User: The target is an NADPH-dependent reductive aminase-like C-terminal domain-containing protein from the Sinorhizobium/Ensifer group.

Target sequence: MASLYDIALLSGMYGLFSGFLHASALVTSAGGKAVDFLPLLLPWIEAMSGTLPDLAGKIDSGMHGRDVVSNIAMQKIALENIVRASEEQGVAPDFMRPMLRLAGDRVDSGGHGDDISAVVEVIRKRK

Starting minibinder: HEEKRRRGRKAADVFRPVLKSILEQLLEKGSPPKSIRDAIKSLLQFIADHSNAFIKYAENDDDLNLVKEIFDLIDQILDFFKKHS

Expert: All structures and binding effects discussed here are predicted rather than measured.

User: What do the binder mutations K10F and S42D do? K10 in helix 1 forms a salt bridge with target E46, while S42 in helix 2 touches target A78 and hydrogen-bonds to N81.

Expert: The calculation favors this variant, making it the best design so far. F10 lies against target E46 and A47, and D42 keeps the serine's contacts, though binder D38 loses a backbone hydrogen bond to N81. The ring's packing may outweigh the lost salt bridge, but either mutation could be responsible.

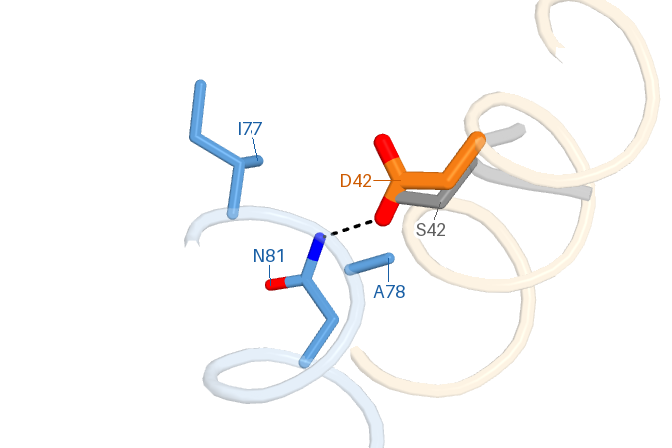
S42D near target I77, A78 and N81, with the old side chain gray, the new one orange and target residues blue. The close-ups each come from a single predicted structure, whose polar contacts are dashed; the text goes by what most predictions agree on, which may be fewer bonds.

User: What about A11E, where helix 1 grazes target A47?

Expert: The calculation is indifferent, so A11 stays. E11 reaches target M48, a nonpolar neighbor that presumably offers its charge little.

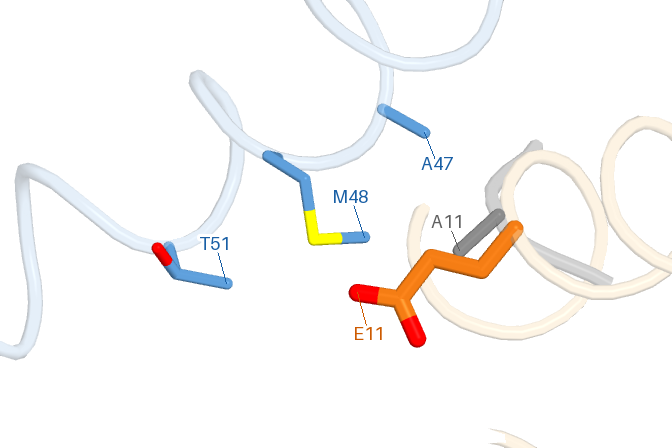
A11E beside target A47, M48 and T51.

User: And F10Y with P33S? F10 touches target E46 and A47, while loop residue P33 has no lasting target contact.

Expert: The result is about even, and neither is kept. Y10 retains the packing and hydrogen-bonds to target E46, while S33 bonds to target E88. These bonds may merely replace ones to water.

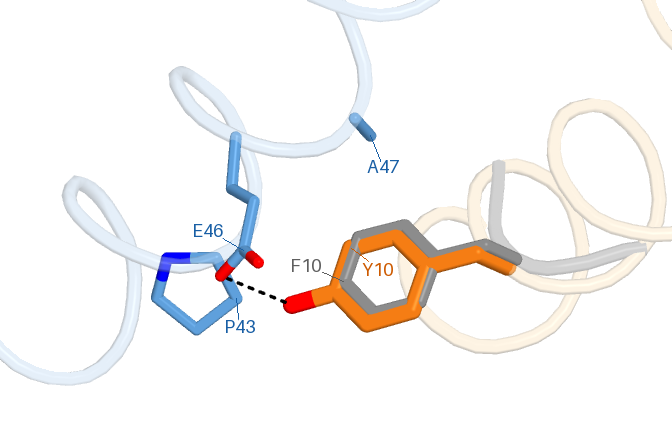
F10Y beside target P43, E46 and A47.

User: Suppose F10M replaces that ring, alongside I36Y, where helix 2 brushes target A85 and Q89?

Expert: This pair is disfavored. Y36 settles against both residues and hydrogen-bonds to Q89, but M10 keeps only target A47, and binder R7 loses target G50. Reduced packing along helix 1 may be the cost.

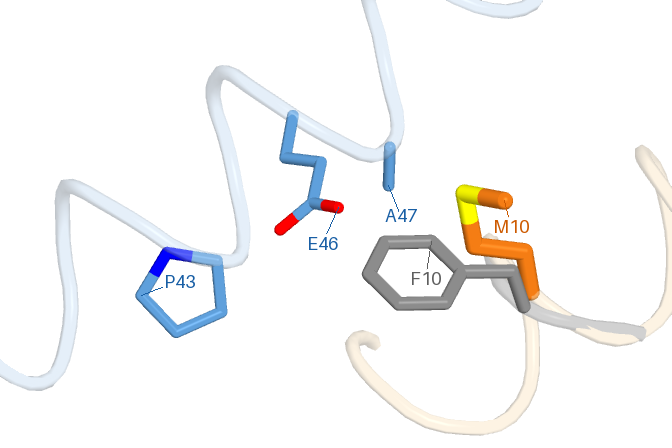
F10M near target P43, E46 and A47.

User: How do R7Y and D38T fare? In helix 1, R7 touches target G50 and P53 and forms a salt bridge with D54. In helix 2, D38 hardly reaches target N81.

Expert: The calculation strongly disfavors them. Y7 keeps the packing but has no charge for D54. T38 meets N81, while binder S35 loses target R84. The missing salt bridge is one plausible cause.

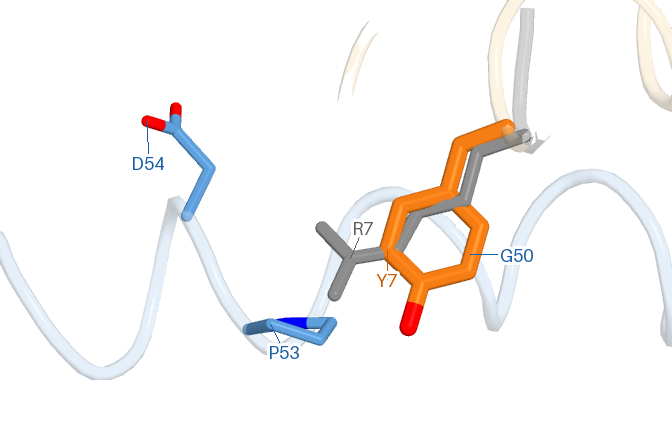
R7Y with target G50, P53 and D54.

User: What if F10K restores lysine beside target E46 and A47, while V18W enlarges a helix 1 residue skimming target L40 and W44?

Expert: That is heavily disfavored. K10 regains its salt bridge and W18 contacts W44, but binder F46 loses W44. Beyond any cost of removing F10, the tryptophan may crowd the center of the interface.

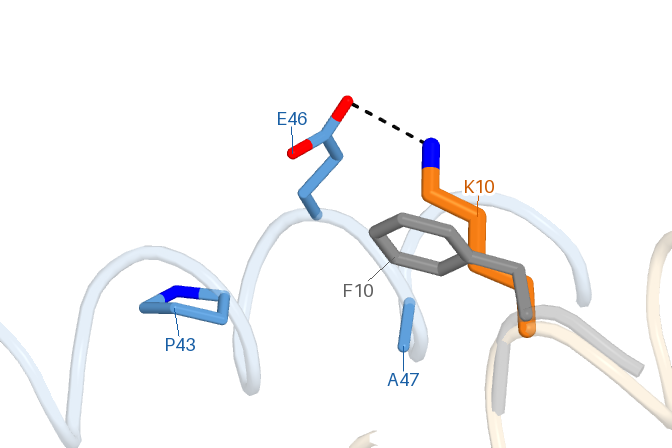
F10K beside target P43, E46 and A47.

User: What about V14F and H50Y? V14 in helix 1 nestles against target P43, W44 and A47, and H50 in helix 2 against target V69.

Expert: They are disfavored by a wide margin. Y50 adds target T51, but F14 loses W44 and binder R7 loses G50. Phenylalanine may be too large for the valine's niche, though the tyrosine could also contribute.

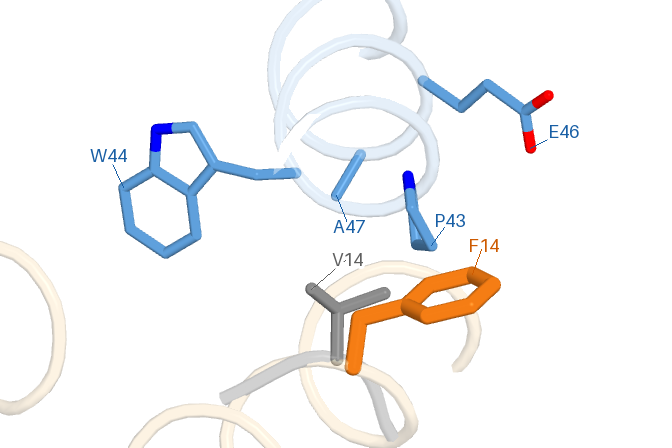
V14F among target P43, W44, E46 and A47.

User: And V14F at that same site with L43A, which shortens a helix 2 contact with target W44?

Expert: The calculation strongly disfavors this variant and cannot place it reliably, so its contacts are unknown. Altering two partners of W44 may undermine the fit.

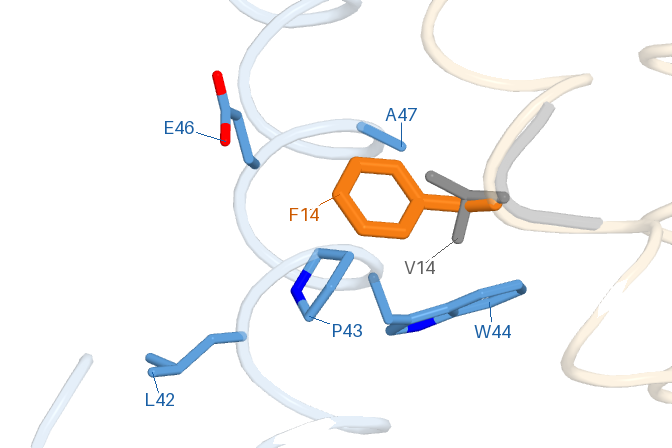
V14F laid onto the earlier design's pose, near target P43, W44 and A47.

User: What happens with K4M and F10A in helix 1? K4 grazes target D54, and F10 covers target E46 and A47.

Expert: The variant is disfavored. M4 finds no steady partner, A10 scarcely reaches A47, and binder R7 loses G50. As with methionine, losing the ring's broad surface may explain it.

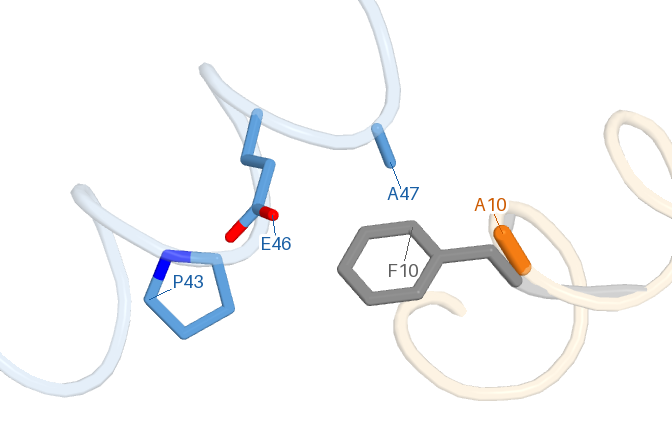
F10A near target P43, E46 and A47.

User: How about A11V with F15L? A11 lightly touches target A47, while F15, one helical turn along, rests on target W44 and M48.

Expert: These mutations are strongly disfavored. V11 gains packing against A47, but L15 loses M48, and binder R7, V14 and S35 lose target G50, W44 and R84, respectively. Such scattered losses suggest that the binder sits differently.

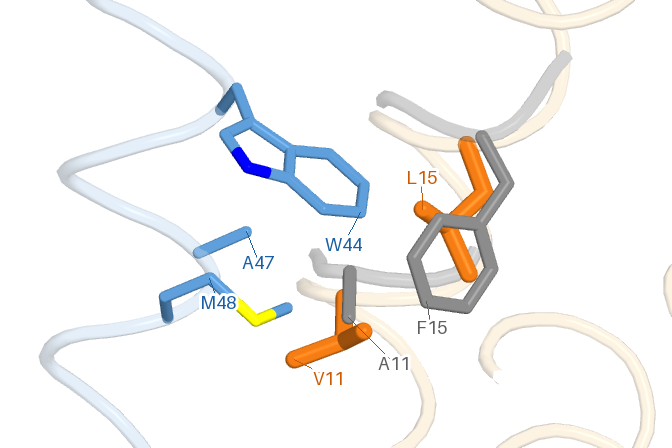
F15L and A11V beside target W44, A47 and M48.

User: What of F10Y, beside target E46 and A47, with D42S, beside target A78 and N81?

Expert: The calculation shows no clear preference, so F10 and D42 remain. Y10 adds its hydrogen bond to E46, S42 keeps the aspartate's contacts, and binder D38 regains its backbone bond to N81. This suggests that the first variant's gain owes more to an aromatic ring at 10 than to aspartate at 42.

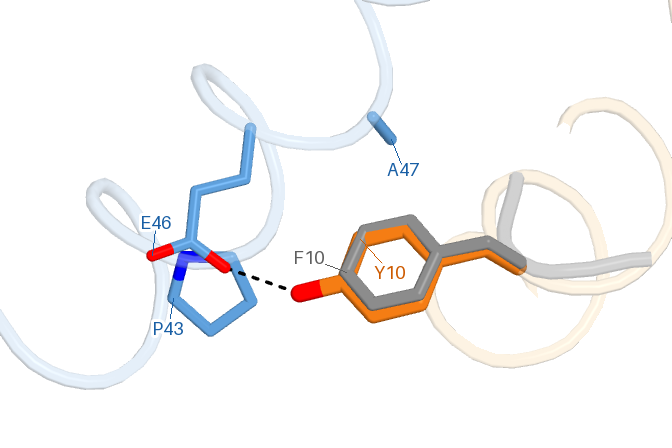
F10Y with target P43, E46 and A47.

User: And F15I with D42L? F15 contacts target W44 and M48, while D42 touches target A78 and hydrogen-bonds to N81.

Expert: The pair is sharply disfavored, with no dependable bound arrangement. Isoleucine lacks the ring's reach and leucine's side chain cannot hydrogen-bond, so either could be at fault.

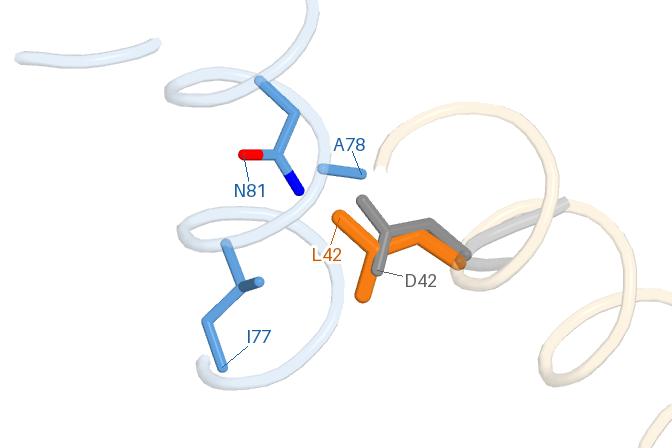
D42L laid onto the earlier design's pose, near target I77, A78 and N81.

User: What does H50N do alone, given that H50 leans on target V69?

Expert: The calculation disfavors it strongly. N50 makes only glancing contact with V69, suggesting that the histidine ring supplies packing that a smaller amide cannot.

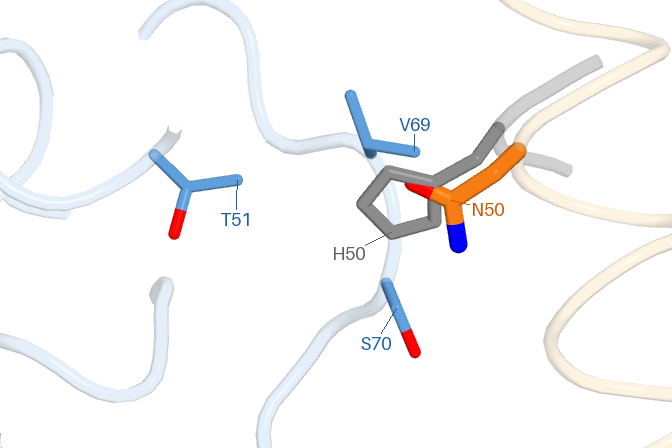
H50N near target T51, V69 and S70.

User: What about H1S at the binder's N-terminus and K68A in helix 3? Neither original residue steadily touches the target.

Expert: This variant is favored, and both mutations join the best design so far. S1 and A68 also lack steady target contacts, so the interface does not explain the gain.

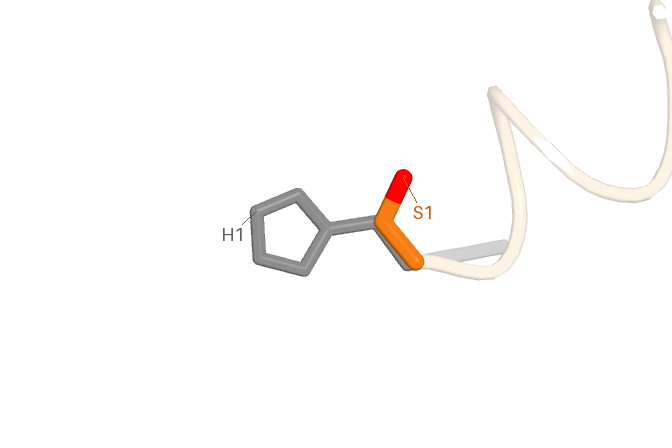
H1S, with no target residue close enough to draw.

User: How do D42A and F46R fare in helix 2? D42 meets target A78 and N81, and F46 lies against target W44, M48 and S70.

Expert: They are heavily disfavored. A42 loses the hydrogen bond to N81, although binder D38 regains its own. R46 keeps M48 and bonds to target Q75 but gives up W44 and S70. A charged group probably suits this largely nonpolar patch poorly.

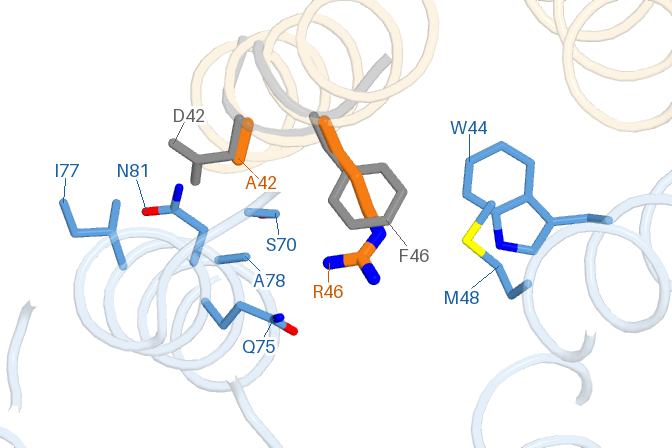
F46R and D42A with target W44, M48, S70, Q75, A78 and N81.

User: And P17L, where helix 1 just brushes target L40?

Expert: The calculation favors it, so L17 enters the best design so far. Leucine sits against L40, a hydrophobic match that likely helps. Removing proline may also steady the helix.

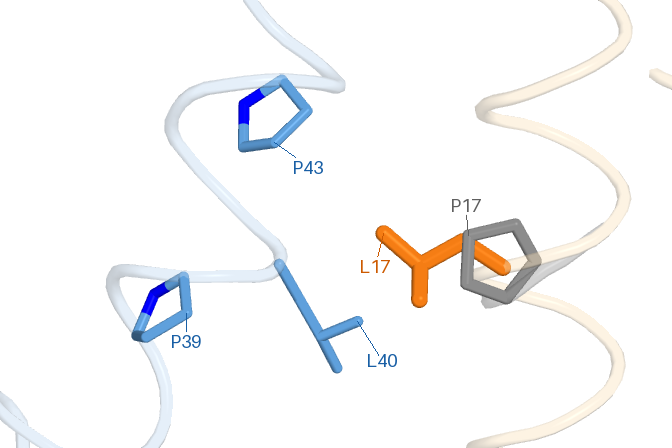
P17L beside target P39, L40 and P43.

User: What does D49W do, where helix 2 touches target V69?

Expert: It comes out about level, and D49 stays. W49 spans target V69, S70 and M74, and binder H50 gains a hydrogen bond to S70. The contacts do not reveal why this brings no predicted benefit.

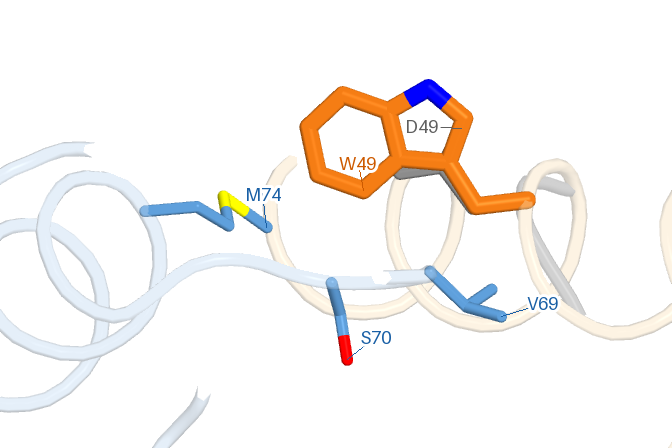
D49W near target V69, S70 and M74.

User: What about K4E with F46W? K4 skims target D54, and F46 fits against target W44, M48 and S70.

Expert: The calculation strongly disfavors the pair and finds no trustworthy placement. Tryptophan may overfill the site, or E4 may repel D54.

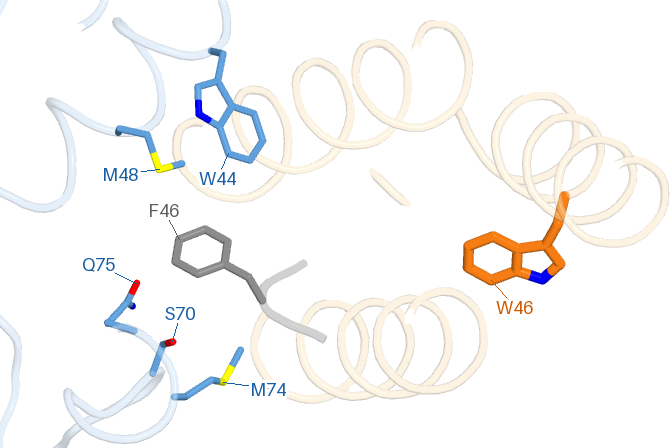
F46W laid onto the earlier design's pose, near target W44, M48 and S70.

User: Which design is best overall, and what does this target want from a binder?

Expert: The best carries H1S, K10F, P17L, S42D and K68A. The calculation favors it strongly over the start, and its interface is confidently predicted.

Final sequence: SEEKRRRGRFAADVFRLVLKSILEQLLEKGSPPKSIRDAIKDLLQFIADHSNAFIKYAENDDDLNLVAEIFDLIDQILDFFKKHS

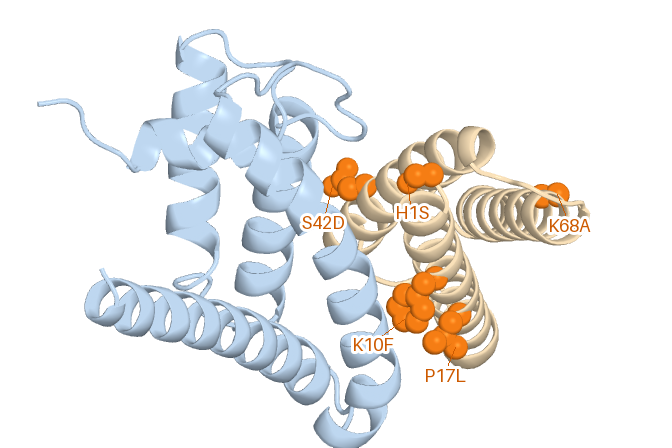
The final complex, with the target pale blue, the binder pale orange and side chains that differ from the start as orange spheres.

The predictions favor a closely fitted hydrophobic cluster of binder V14, F15, L43, F46 and I47 around target W44, with both phenylalanines also reaching M48. Around it, they favor leucine at 17 against target L40, histidine over asparagine at 50 against target V69, and probably an aromatic ring at 10 over target E46 and A47.

Polar contacts complete the modelled interface. Binder R7 hydrogen-bonds to the backbone of target G50 in the final design, S35 to target E88, and D42 to target N81, where serine also appears acceptable.

The predictions argue against resizing the central side chains, putting charge at 46 or replacing R7 with tyrosine, although that evidence comes from paired mutations. Extra contacts at binder positions 11, 33 and 49 bring no evident gain, so preserving the fit around target W44 appears more useful than simply touching more of the target.